Our target is a thiamine-binding protein domain-containing protein from Bifidobacterium, possibly just one domain of it: MNESKQINRNAVRQEVPTDPETGKPYINTVAAVAIAPSGVGAELSEYVSQAVAVIRDSGLPNETNAMFTNIEGDLDDVLRVVRDATMKLAEQGYRTGVTLKLDIRPGFSGQLTEKSKLVDELLAE

Our starting binder is a nanobody of 115 residues: QLQLVESGGGLVQAGGSMRLSCAASRNIIHSLIGWHRQAPGKQRELVAKIIGRHIGFADSVKGRFTISRDNTKNTVYLQMNSLKVEDTAVYYCAAMLYSGEWEYWGQGTQVTVSS

The two are predicted to dock like this:
Amino acid sequence: MNESKQINRNAVRQEVPTDPETGKPYINTVAAVAIAPSGVGAELSEYVSQAVAVIRDSGLPNETNAMFTNIEGDLDDVLRVVRDATMKLAEQGYRTGVTLKLDIRPGFSGQLTEKSKLVDELLAE
Amino acid sequence: QLQLVESGGGLVQAGGSMRLSCAASRNIIHSLIGWHRQAPGKQRELVAKIIGRHIGFADSVKGRFTISRDNTKNTVYLQMNSLKVEDTAVYYCAAMLYSGEWEYWGQGTQVTVSS
């Protein structure tokens, strides 16, 4: 019964913003990423900080905790930043491990900025 | 707290044009900003939205309205062309910051289109 399975796509479609020049949609993505080389011993934190610096320099909202760096942005931008951070280590010849979790919520924004704002308000007391 | 202030409303003849401004108290480049309107006796509806360079419109205004931003002024603009009497409404600027809801609202600016 193909008609019973075909929900009216126009009725349930989420309207996402699009880039008027390219036609590409804005797909809001929150990522948790950990990037670290293998076999570097005591210098692990130095190499991890190089990858994190690429994320911080990306211009996307980000926060770093003990295990992950969180990023928010358009899906393509988030993945490009993860790739660039990975390349920072991989281009130097290091075996590089990447753990990545994505939470994709079309039509949303500000999830990571909301968390940073709350922390900032609490610390400004 | 984020504050939003609309300006630019007023009276205009059908077929005319008007530009609304939404000034934000801080950087909004990563926030979804939407223009909503509420006509007398009707529910508030989203008519246009922007995040970064990405934009969207309600079907009722596509091709007549455009939306843009000036990041140096933290301001979003709604350009309304080919105005119709049914565009008469209070126009609100809003920002989506938490949990997918429009949480910050301006006070609204009246747009009246006379025939």

The site consists mostly of target loops, around E15 to Y26, G59 to P61 and G107 to G110, with the last leading into a helix. The binder's CDR2 lies along the first loop, H30 of its CDR1 meets the second, and L32 joins CDR3 at the third. Numbering runs sequentially along each chain and follows no antibody scheme. Every structure and every effect on binding here comes from a prediction model, with no laboratory test behind it.

We begin with the starting nanobody as the running best. For the H54L/S99L variant, predicted affinity falls sharply. Binder H54 had nestled among target P17, T18, D19, P25 and Y26, while binder S99 only grazed the target. The variant cannot be placed with confidence, so we have no new contacts to inspect, and either edit could be responsible.

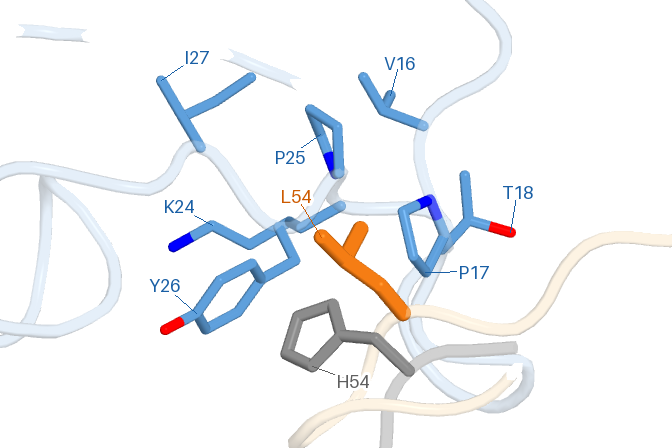
H54L laid onto the earlier pose near target P17, T18, P25 and Y26, with the old side chain gray, the new one orange and target residues blue. These views use one predicted model apiece and draw its polar contacts as dashes; the text goes by what most predictions agree on, which may be fewer bonds.

Once S31T/M96T is introduced, the binder is predicted to be neither tighter nor weaker. Binder position 31 skims target S109 either way. Threonine at 96 gives up methionine's packing against target F108 but keeps the backbone hydrogen bond to target S109, which may be why the shorter side chain is tolerated. We keep the starting design.

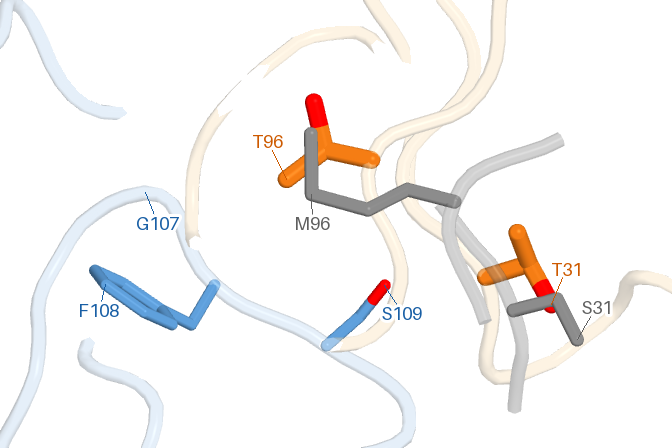
M96T and S31T beside target G107, F108 and S109.

In the I55V variant, modelled recognition of the target is about equal to that of the running best. This CDR2 residue bonds to target T18 backbone to backbone, and valine does so too. Being one carbon smaller, it loses contact with target P20, apparently at little cost. The edit is set aside.

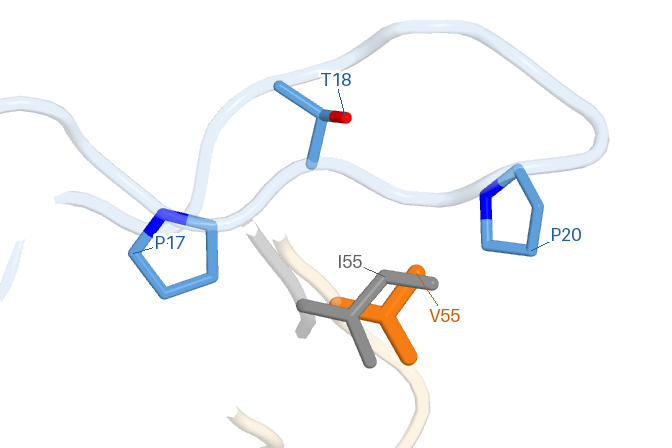
I55V next to target P17, T18 and P20.

Computed binding strength for the L32V/H54Y/L97E variant seems lower than for the running best. Previously, the backbone of binder L32 bonded to target S109, H54 sat against the target's P17 loop, and L97 brushed the start of the target helix. With all three CDRs edited and no reliable pose, we cannot single out a cause.

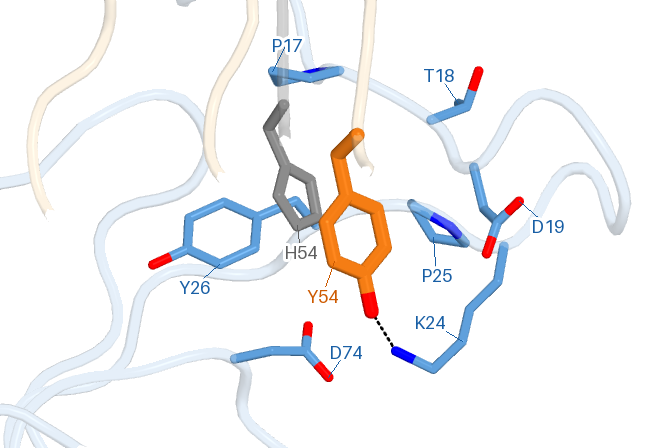
H54Y among target P17, T18, D19, P25 and Y26.

Upon I51P/G56S/G100A, the complex is predicted to form far less readily. Binder I51 had rested on target P17 and Y26, and the two glycines made only glancing contact. Proline removes a backbone NH and restricts the chain, so it may distort CDR2, although replacing glycines can also strain a loop. No dependable structure emerges to decide the matter.

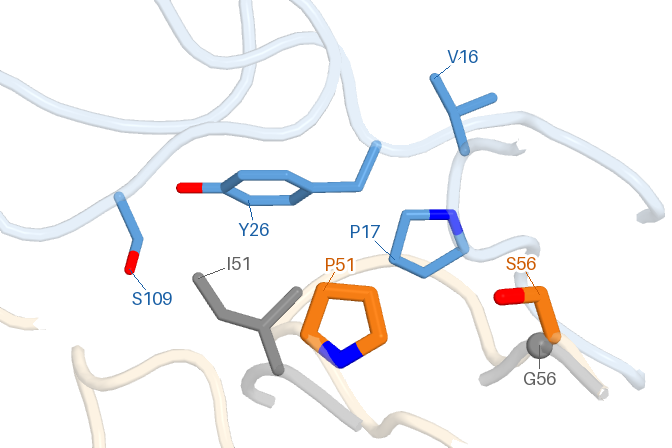
I51P and G56S laid onto the earlier pose, near target V16, P17, Y26 and S109.

Now we look at Y98G, and the predicted call is that it enhances binding. The tyrosine in CDR3 had leaned on target E114. Glycine gives that up and makes a hydrogen bond from its backbone to the backbone of target S109. Plausibly, less bulk and more flexibility let the two main chains approach each other. This variant becomes the running best.

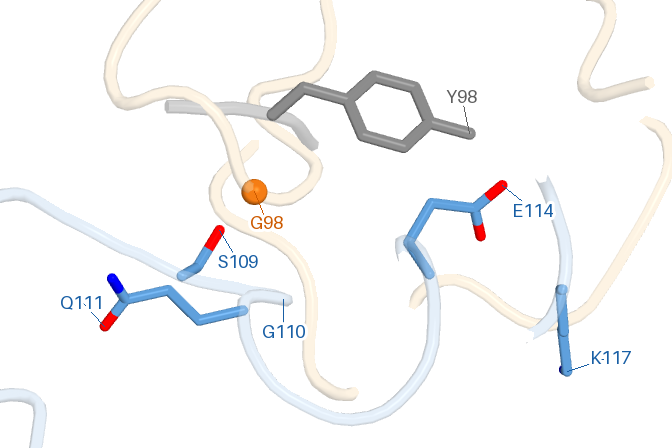
Y98G beside target S109, G110, Q111, E114 and K117.

For the L32I/I51V variant, predicted affinity falls far below that of the new running best. Both edits look mild, yet the model finds no convincing placement. Isoleucine branches right beside the backbone that binder L32 used to bond with target S109, and valine shortens the reach of position 51 toward target P17 and Y26. This suggests that shape matters at one or both positions, beyond simply being hydrophobic.

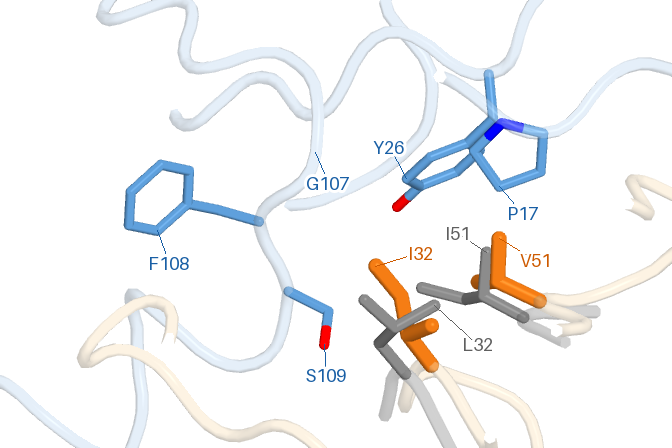
L32I and I51V with target P17, Y26, F108 and S109.

Once L32V/I51M/G56P is introduced, we expect a much weaker binder. The same contacts with target S109, P17 and Y26 are at stake, and proline also stiffens CDR2 at position 56. The pose is again uncertain, so a poor fit at binder positions 32 and 51 remains an inference.

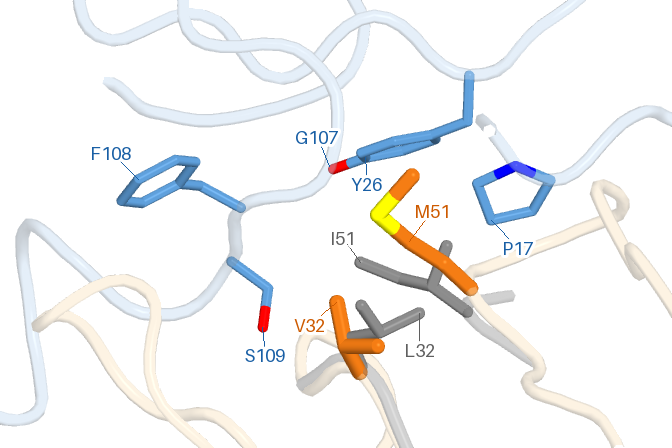
I51M and L32V laid onto the earlier pose, near target P17, Y26, F108 and S109.

In the I55F/S99R variant, predicted recognition is poorer than in the running best. Binder F55 keeps the contacts with target T18 and P20, while R99 reaches target L118 and forms a salt bridge with target E121. The CDR3 backbone also gains hydrogen bonds to target G110 and Q111. In exchange, target E114 loses its salt bridge with binder R26 and its packing with binder L97. These contacts do not clearly explain the decline, and they show that added interactions need not improve a design.

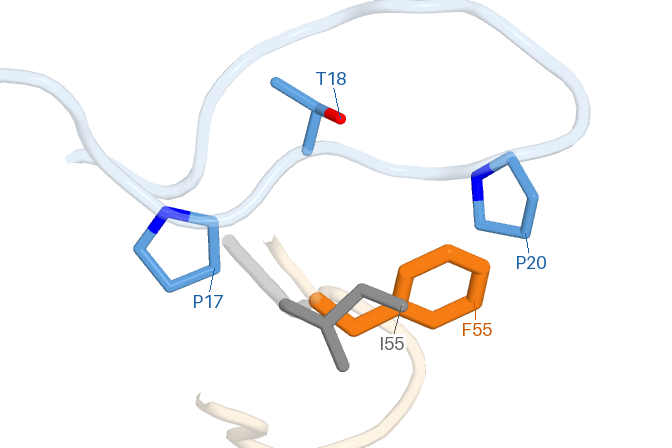
I55F next to target P17, T18 and P20.

Modelled binding strength for the S31K/L32F/G98D variant seems far lower than for the running best. All three binder positions had been next to target S109, with 32 and 98 bonding to it through their backbones. Three larger side chains, two of them charged, may crowd this close approach, though we have no trustworthy pose to check.

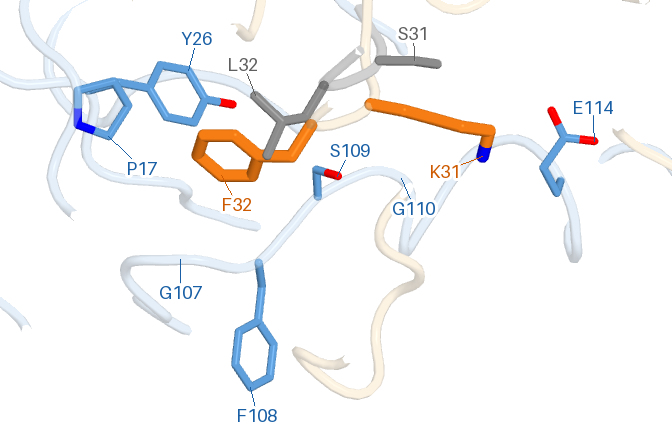
L32F and S31K near target Y26, F108, S109, G110 and E114.

Upon S31Y/H54S, the complex is expected to form much less readily, and its arrangement is unresolved. Serine removes the binder ring that lay between target P17 and Y26, while tyrosine adds a large ring where binder S31 just reached target S109. The lost packing, the added bulk or both could be to blame.

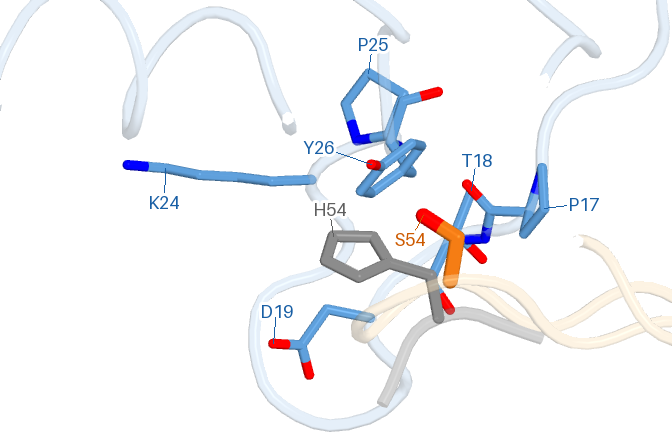
H54S laid onto the earlier pose, among target P17, T18, D19, P25 and Y26.

Next we look at H54A/L97F, which is predicted to leave binding about where it is. Binder A54 still meets target P17 and T18 but no longer reaches D19, P25 or Y26. Binder F97 keeps target E114 and adds G110. Elsewhere, binder K49 comes off target P17, and G98 loses its bond to target S109. Either the histidine ring is dispensable or phenylalanine compensates for it. The running best still carries Y98G alone.

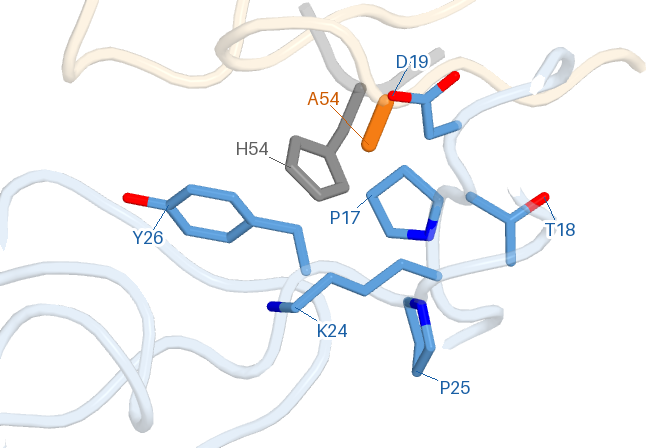
H54A among target P17, T18, D19, P25 and Y26.

For the S31L/I55V/L97E variant, predicted affinity relative to the running best rises. The binder shifts on the target: its residue 97 moves from target E114 to G110, and its G98 switches backbone partner from target S109 to G110. Binder L31 lightly touches both of those loop residues, V55 keeps its bond to target T18, and binder R26 loses its salt bridge to target E114.

Glutamate at 97 might favor the shift by avoiding the like charge of target E114. I55V alone made no difference earlier, which points toward the other two edits, but neither is isolated. We carry all three forward.

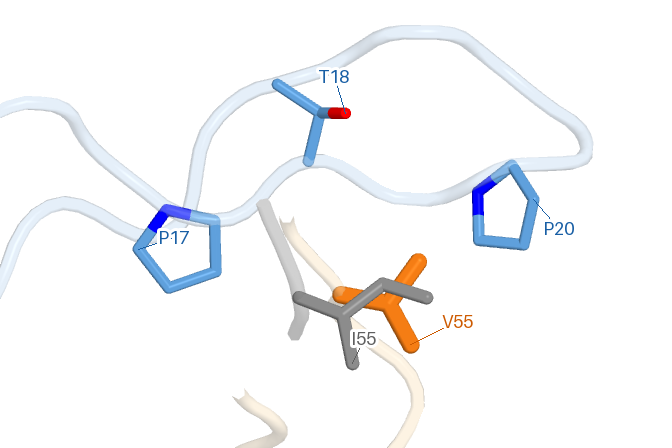
I55V beside target P17, T18 and P20.

Once I28T/G56F is introduced, the nanobody becomes a tighter binder in the prediction. Binder position 28 has no steady contact before or after. At 56, a glycine that scarcely reached target P17 gives way to a ring lying against target E15, whose methylene groups offer some nonpolar surface. Binder L32 also settles onto target F108 and S109. The new ring is the more visible explanation, but an indirect effect of I28T is possible. Both edits join the running best.

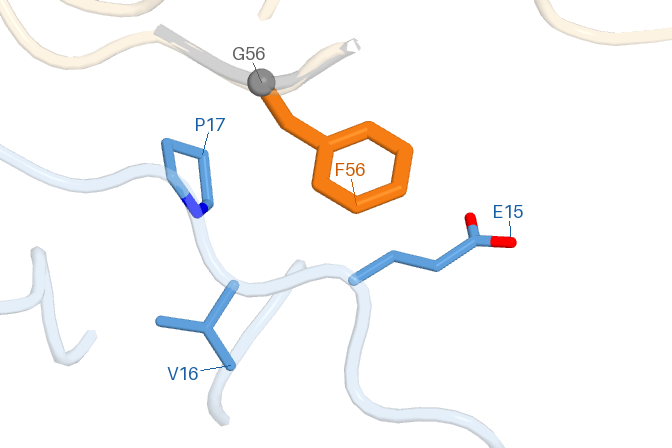
G56F beside target E15, V16 and P17.

In the H54Y variant, computed recognition roughly matches that of the running best. Tyrosine covers the same target residues as histidine, from P17 to Y26, and binder F56 picks up target P17. One flat ring seems able to replace the other, which hints that the earlier L32V/H54Y/L97E loss owed more to L32V. We keep the histidine.

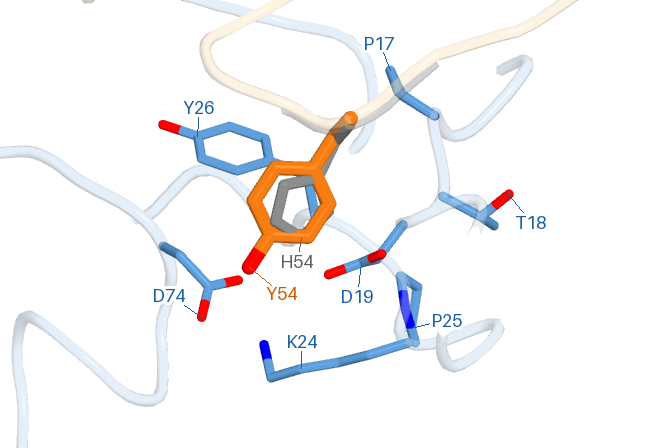
H54Y with target P17, T18, D19, P25, Y26 and D74.

Predicted binding strength for the L32V/F56I/M96T variant is far lower than for the running best, with no reliable pose. Binder L32 and M96 had both pressed on target F108, and F56 on target E15. M96T was tolerated in an earlier background, so suspicion falls on the other edits, or on shortening both partners of target F108 at once.

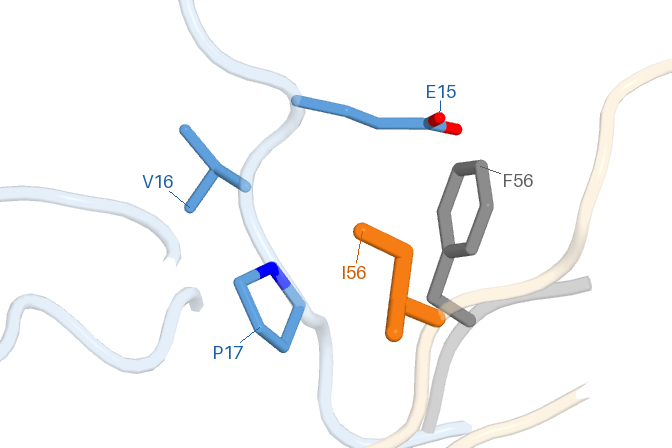
F56I beside target E15, V16 and P17.

Upon H30M/M96D, the modelled complex forms far less readily. Binder M30 still touches target P61, but loses histidine's packing with target L60 and its hydrogen bond to the backbone of target G59. Binder D96 keeps the backbone bond to target S109 but leaves F108, an aromatic surface poorly suited to a carboxylate. Binder L32 and E97 lose their packing too, so either edit may loosen the interface beyond its own position.

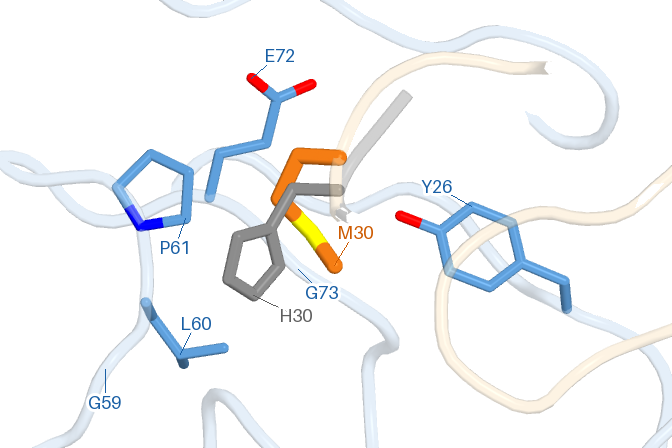
H30M near target G59, L60 and P61.

We turn to L32T/I51S/G100V, where the predicted call is a large reduction in binding. Small polar side chains replace the binder leucine on target F108 and S109 and the isoleucine on target P17 and Y26. Valine adds bulk where binder G100 skimmed target F108 and Q111. Lost hydrophobic packing is a reasonable guess, but the placement is too uncertain to confirm it.

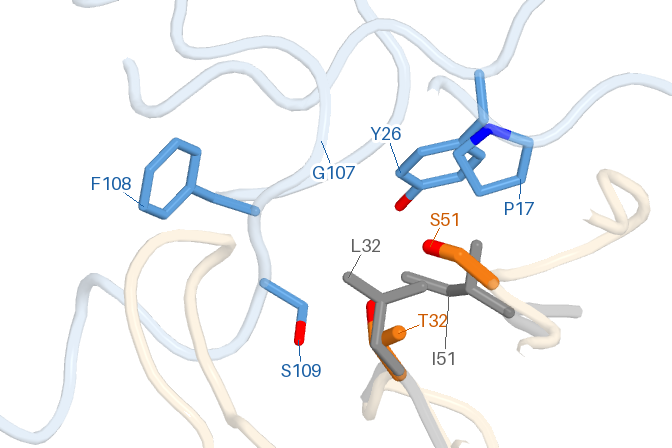
L32T and I51S laid onto the earlier pose, near target P17, Y26, F108 and S109.

The best design overall carries I28T/S31L/I55V/G56F/L97E/Y98G, has a confidently modelled interface and is predicted to bind far better than the start: QLQLVESGGGLVQAGGSMRLSCAASRNTIHLLIGWHRQAPGKQRELVAKIIGRHVFFADSVKGRFTISRDNTKNTVYLQMNSLKVEDTAVYYCAAMEGSGEWEYWGQGTQVTVSS

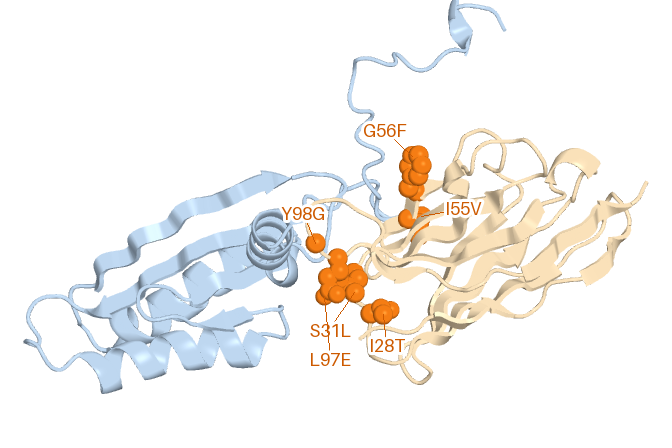
The whole final complex, with the target pale blue, the binder pale orange and the side chains that differ from the start as orange spheres.

So what does this target want? Along its first loop, the predictions favor a binder with isoleucine at 51 against target P17 and Y26, and phenylalanine at 56 against target E15. Binder K49 bonds to the backbone of target E15, and R53 pairs with target D19, though neither is varied here. Binder position 54 accepts histidine or tyrosine, and even alanine alongside L97F. Position 55 holds target T18 through its backbone, so isoleucine and valine both serve.

Across the rest of the site, the predictions favor binder H30 bonding to target G59, and the nonpolar L32 and M96 on target F108, with their backbones bonded to target S109. They favor glycine at binder position 98, close against target G110 and Q111, and Y98G is the only gain traced to a single edit. Beside it, binder E97 ends up hydrogen bonded to target T113.

The predictions argue against replacing binder L32 or I51. Every variant that does so fares worse, even with similar side chains, although each also carries another edit. They likewise disfavor H30M together with M96D, and loading several bulky or charged side chains around target S109. The favored binder fits nonpolar side chains against the target's proline and aromatic rings and leaves room for the two backbones to meet.